# Reading a minibinder's interface with a YCII-related protein

The target is a bacterial YCII-related domain-containing protein.

Target sequence: MRYLCLIYGTDAQTSHFSAQDMDRYIHEHLDYDAHLQALGKLVAAEALQPAGTAVTVRMRNDKLSVTDGPFVETSEQLGGFYVVKADSDEEALQLAAGIPSARFSSIEVRKAFSISDSGDQGSGP

Starting binder: SLEEEVRGMSREELLAFLRRALRGASNFADYYSILNAGYSYVALLAARGDIEEAERLYAEILEVSAE

The predicted pose of the binder on its target:
């Protein structure tokens, strides 16, 4: 089963980091990625460019609209994500808690829909 | 992907690439992505059984990132 772990935070949470602190923090993430990969639990992980670089696209009645910025303007902004494989909701929570940024940021864990999981025998009763 | 782009490099080409890319990096996402690509090369060496080369490259990348 796949779970999306959305990492929300602010620049202030790491603004006091020295270059050495930041290098260590990045390597903690890379080490965790390698750990998840070794367990066969890592599907994807990405750090995102700042939310201010985002654009929002809509199509309404065949009219394209592009607005600068993220769709949701909040104090905490989406900064990155993991897609993980977990055998239960409890395991997914444990995997998310292991993400180094969980110490400062908020991680939203949401189960993904899987066609292979839902496409069984189509069963009636 | 950046991981696929580095696959064709020699060890020396990779290290030169990482130094140039890290000098241009300005935020967490830049540094994370660049270093991830470098360490993906280490993982390839390890998967091929080139463990000593993988360990040596890991140490070199760590040194480059500290610059």
């Amino acid at each position: 089963m796949r779970y999306l772990c959305l990492i929300y935070g602010t620049d202030a949470q790491t603004s006091h980091f020295s270059a050495q602190d930041m290098d260590r923090y990045i390597h903690e993430h890379l080490d965790y990625d390698a750990h998840l990969q070794a367990l066969g639990k890592l599907v994807a992980a990405e750090a995102l460019q700042p939310a201010g670089t985002a654009v929002t696209v809509r199509m309404r009645n065949d009219k394209l609209s592009v607005t600068d910025g993220p769709f949701v303007e909040t104090s905490e902004q989406l900064g990155g994500f993991y897609v993980v494989k977990a055998d239960s909701d409890e395991e997914a929570l444990q995997l998310a808690a292991g993400i180094p940024s969980a110490r400062f940021s908020s991680i939203e864990v949401r189960k993904a829909f899987s066609i292979s999981d839902s496409g069984d025998q189509g069963s009636g009763p | 992907s950046l991981e696929e782009e580095v696959r064709g490099m020699s060890r020396e080409e990779l290290l030169a690439f990482l130094r140039r890319a890290l000098r241009g990096a300005s935020n967490f996402a830049d540094y994370y992505s660049i270093l991830n690509a470098g360490y993906s090369y280490v993982a390839l060496l390890a998967a091929r059984g080139d463990i000593e080369e993988a360990e040596r490259l890991y140490a070199e990348i760590l040194e480059v990132s500290a610059e």

All structures and binding effects described here are computed predictions, not experimental measurements.

## Helix 4 and the middle of helix 3

Binder S65, in helix 4, hydrogen-bonds to target D23. Is S65->Q affinity-enhancing, affinity-reducing or neutral in the model?

Result: Strongly affinity-reducing, as modelled. The variant cannot be placed reliably on the target, so the idea that glutamine is too long here remains a guess.

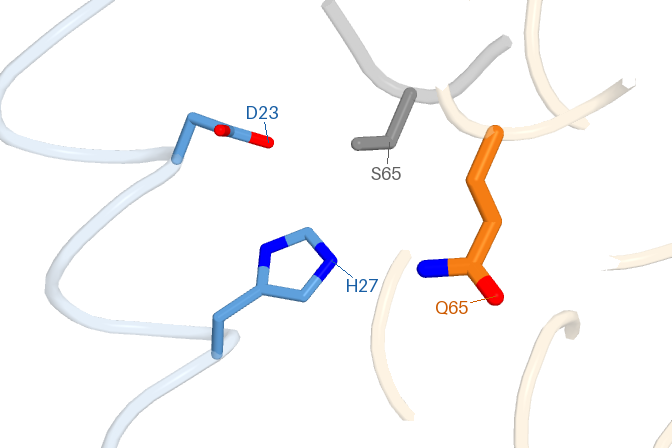
S65->Q beside target D23 and H27, with the old side chain gray, the new one orange and target residues blue. Dashes in these pictures mark polar contacts in a single prediction; the text follows the consensus of the predictions, so the two can differ.

In helix 3, binder S33 has no lasting contact, while N36 rests against target L30. Should we prioritize S33->H/N36->R?

Result: Yes, predicted binding rises sharply, and this variant becomes the incumbent. H33 hydrogen-bonds to target E46 and the backbone of A47. R36 still touches target L30, bonds to the A45 backbone and forms a salt bridge with E46. The longer side chains seem to reach unused polar partners, though their contributions cannot be separated.

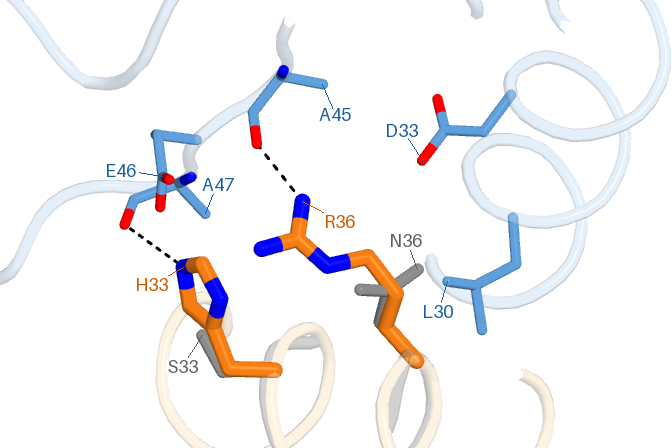
S33->H/N36->R with target L30, A45, E46 and A47.

## The early turns of helix 3

Binder Y32 lies against target H29, L30, D33 and A47 and hydrogen-bonds to D33. Binder V64 has no steady partner. Is Y32->F/V64->I bad news?

Result: Yes, predicted binding suffers. F32 keeps similar packing, and I64 stays off the target. The likely cost is the hydroxyl that bonded to target D33, although binder H33 also loses its backbone bond.

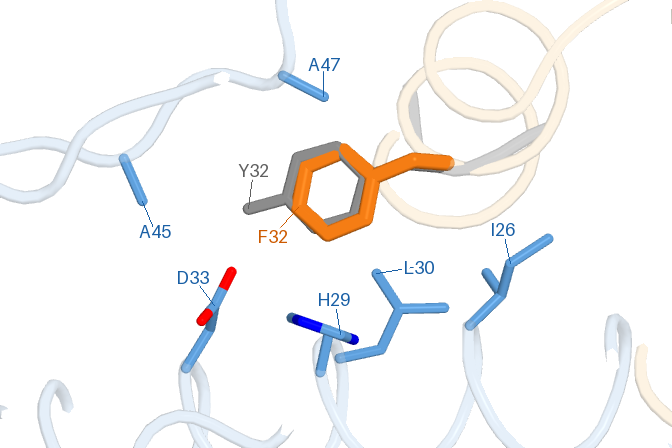
Y32->F among target H29, L30, D33 and A47.

Binder F28 nestles among target Y25, I26, H29 and A47. How would you classify F28->V?

Result: It is predicted to reduce affinity. V28 touches only target M22, suggesting that valine is too small to fill the ring's place.

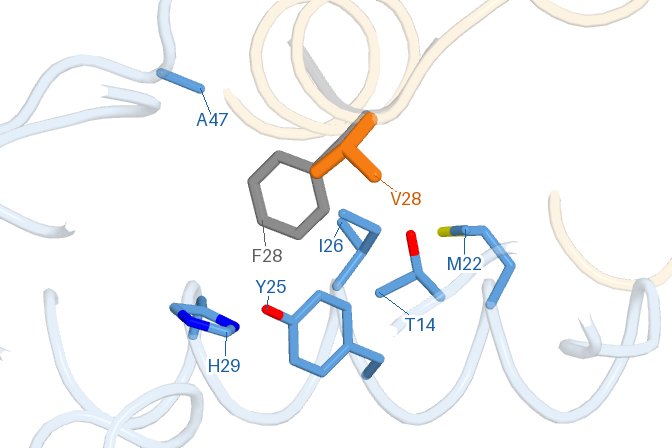
F28->V with target M22, Y25, I26, H29 and A47.

Take that same F28 together with binder R36, which contacts target L30, A45 and E46. Does F28->Y/R36->Y deserve priority?

Result: No, computed binding falls steeply. Y28 keeps the ring's contacts, adds target M22 and hydrogen-bonds to H29, but Y36 retains only target L30. Losing arginine's polar bonds is the likelier cause, though neither substitution is tested alone.

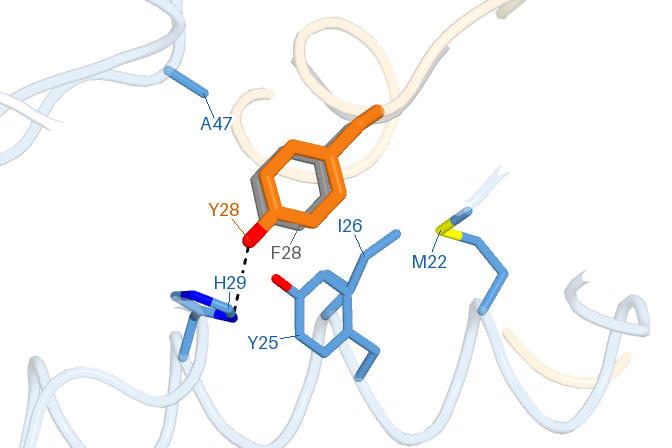
F28->Y with target M22, Y25, I26, H29 and A47.

Binder Y32 hydrogen-bonds to target D33, and binder H33 to target E46 and the A47 backbone. Does Y32->F/H33->E spell trouble?

Result: Yes, predicted binding suffers badly, and no dependable complex emerges. The drop exceeds that of Y32->F/V64->I, perhaps because the new glutamate repels target E46.

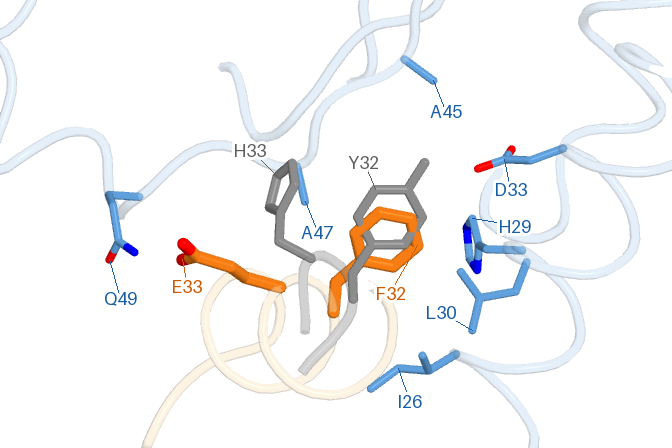
Y32->F/H33->E near target H29, L30, D33 and A47.

Binder Y31 leans on target I26. Does Y31->R raise predicted affinity, lower it or leave it alone?

Result: Predicted affinity rises, and R31 joins the incumbent. It still touches target I26, which binder Y32 now also reaches. The contacts explain little, although a positive charge may suit the nearby acidic target D23.

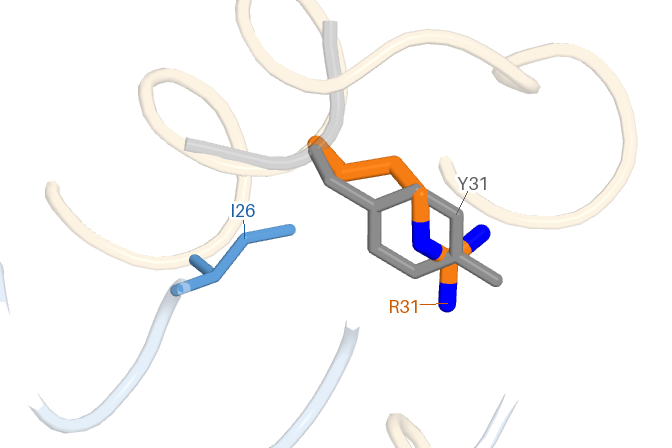
Y31->R beside target I26.

## Along the face of helix 3

In this incumbent, binder H33 bonds to target E46 and touches A47, while binder R36 meets target L30 and the A45 backbone. Would you put H33->N/R36->Y forward?

Result: No, modelled binding drops sharply. N33 hardly reaches target E46 or A47. Y36 lies against target L30 and D33 and bonds to Q37, but gives up A45. The new contacts apparently cannot replace the hold on the target's strand.

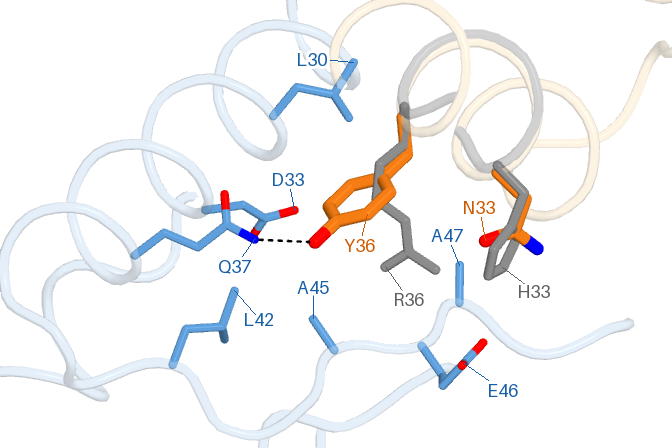
H33->N/R36->Y with target L30, Q37, A45, E46 and A47.

Binder Y39 hydrogen-bonds to target H27 and covers H27 and L30. Is Y39->Q bad for binding?

Result: No, the prediction is about the same, and the incumbent stays. Q39 only grazes those residues, but bonds appear from binder Y58 to target D31 and from binder S65 to target H27, possibly compensating.

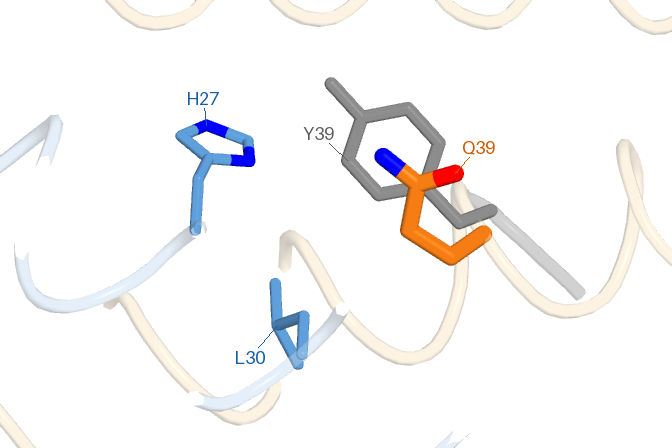
Y39->Q beside target H27 and L30.

Binder Y32 spans target I26, H29, L30 and A47 and bonds to D33, while binder R36 contacts target L30 and A45. Which class fits Y32->W/R36->K?

Result: A large predicted loss of affinity. K36 keeps arginine's contacts and forms a salt bridge with target E46, whereas W32 loses target H29 and D33. Suspicion therefore falls mainly on the bulky tryptophan.

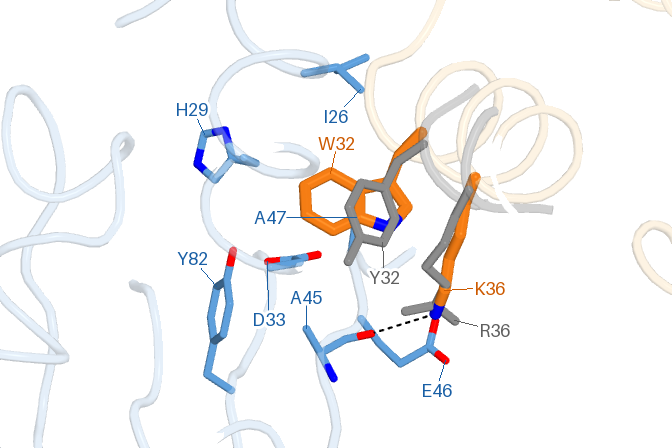
Y32->W/R36->K with target I26, H29, D33, A45 and E46.

Consider binder Y32 alone, with that same packing and its bond to target D33. Is Y32->K one to prioritize?

Result: No, expected binding falls. K32 forms a salt bridge with target D33 but misses A47, and binder R36 slips off target L30. A charge pair seems not to make up for the ring's broad surface.

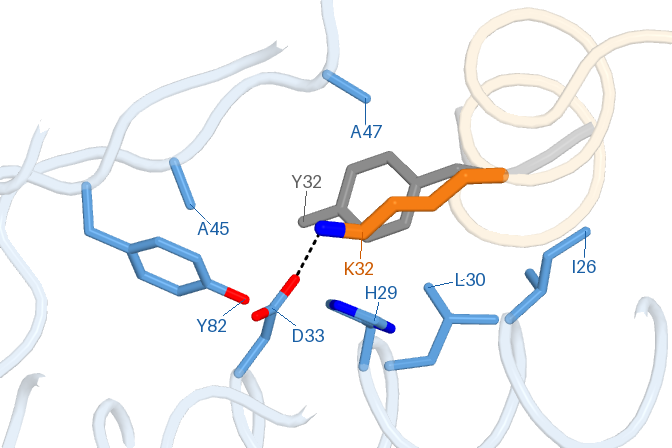
Y32->K among target I26, H29, L30, D33 and A47.

Binder Y32 and R36 both touch target L30, and they bond to target D33 and A45, respectively. Is Y32->F/R36->L unwelcome news?

Result: Yes, predicted binding is far weaker, with no trustworthy placement. Neither new side chain can form hydrogen bonds, so two polar anchors are probably lost together.

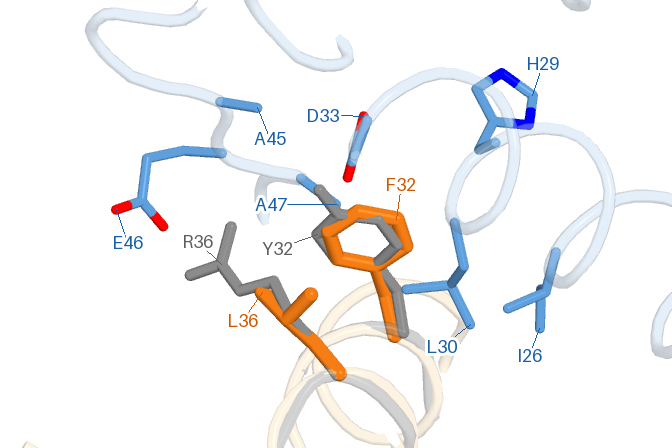
Y32->F/R36->L laid onto the incumbent's pose, near target L30, D33, A45 and E46.

## Helices 3 and 4 side by side

Binder R36 contacts target L30 and A45, and binder L62 rests on target H27. Is R36->G/L62->Y enhancing, reducing or neutral?

Result: It reduces computed affinity. Y62 keeps the contact with target H27, and binder Y58 gains a bond to target D31, but G36 scarcely meets the target. Glycine plausibly costs both the backbone bond and some helix stability.

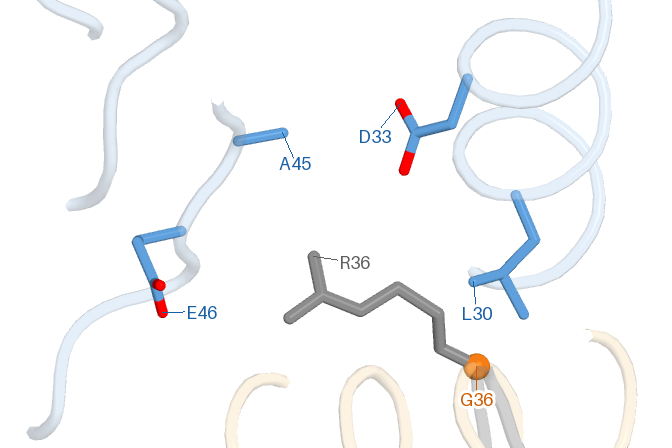
R36->G with target L30, D33, A45 and E46.

Binder Y32 and S65 hydrogen-bond to target D33 and D23, respectively. Should Y32->L/S65->L move up the queue?

Result: No, predicted binding falls a long way. L32 touches only target I26 and L30, L65 makes little contact, and binder L62 loses target H27. Leucine presumably offers nothing to either aspartate, though the blame cannot be divided.

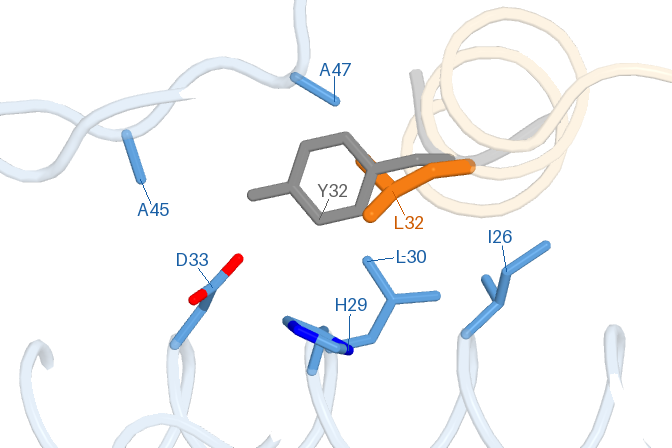
Y32->L among target I26, H29, L30, D33 and A47.

Binder Y58 has no consistent contact in the incumbent, and L62 sits against target H27. Is Y58->H/L62->I bad news?

Result: No, it is good news: modelled binding rises, and both substitutions enter the incumbent. H58 hydrogen-bonds to target D31, while I62 stays on target H27. Binder Y39 and S65 gain bonds to target D31 and H27, respectively. This wider polar network may explain the gain, which belongs to the pair.

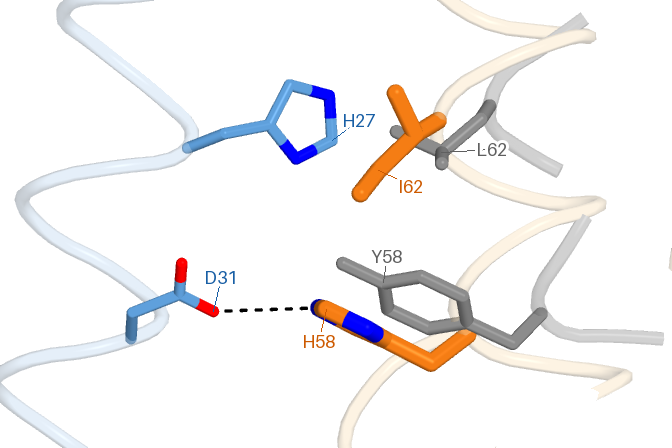
Y58->H/L62->I beside target H27 and D31.

Binder Y32 now touches target I26, L30 and A47 and still bonds to D33. How would you classify Y32->F by itself?

Result: Affinity-reducing, by prediction. F32 keeps that packing but loses the bond, and binder F28 loses target H29. With no accompanying substitution, the loss points to the missing hydroxyl.

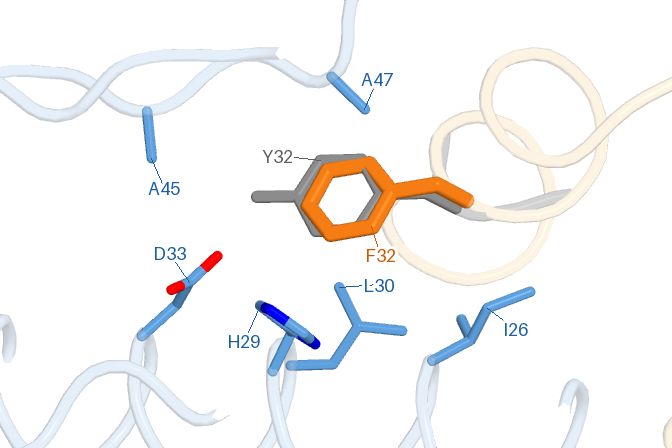
Y32->F with target I26, L30, D33 and A47.

## The whole interface

The best design carries Y31->R/S33->H/N36->R/Y58->H/L62->I and is predicted to bind far better than the start, with a confidently modelled interface.

Final binder: SLEEEVRGMSREELLAFLRRALRGASNFADRYHILRAGYSYVALLAARGDIEEAERLHAEIIEVSAE

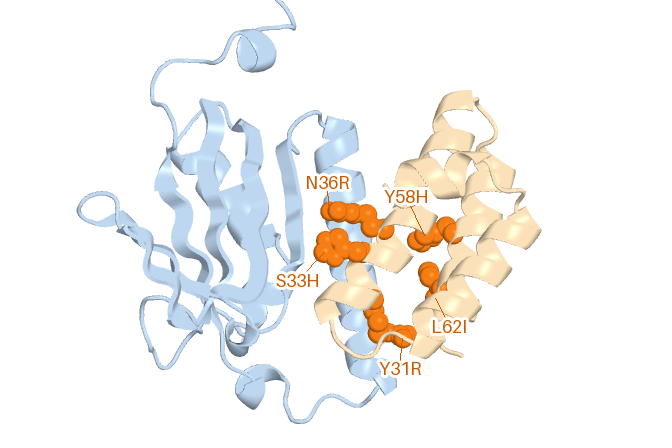
The final complex, with the target pale blue, the binder pale orange and side chains changed from the start as orange spheres.

What does this target want? The predictions favor an aromatic core, with binder F28 against target Y25, I26, H29 and A47, and binder Y32 covering target L30 while bonding to D33. Beside it, they favor hydrogen-bond donors long enough to reach the target's strand at A45 and E46, as binder H33 and R36 do together.

Around that core, they prefer arginine to tyrosine at binder position 31, the H58/I62 pair facing target D31 and H27, and a small serine at binder position 65 near target D23. Binder position 39 tolerates glutamine.

The predictions argue against shrinking binder F28 to valine, replacing Y32 or lengthening S65. Every variant that gives up binder H33 or R36 also fares worse, although each carries a second substitution.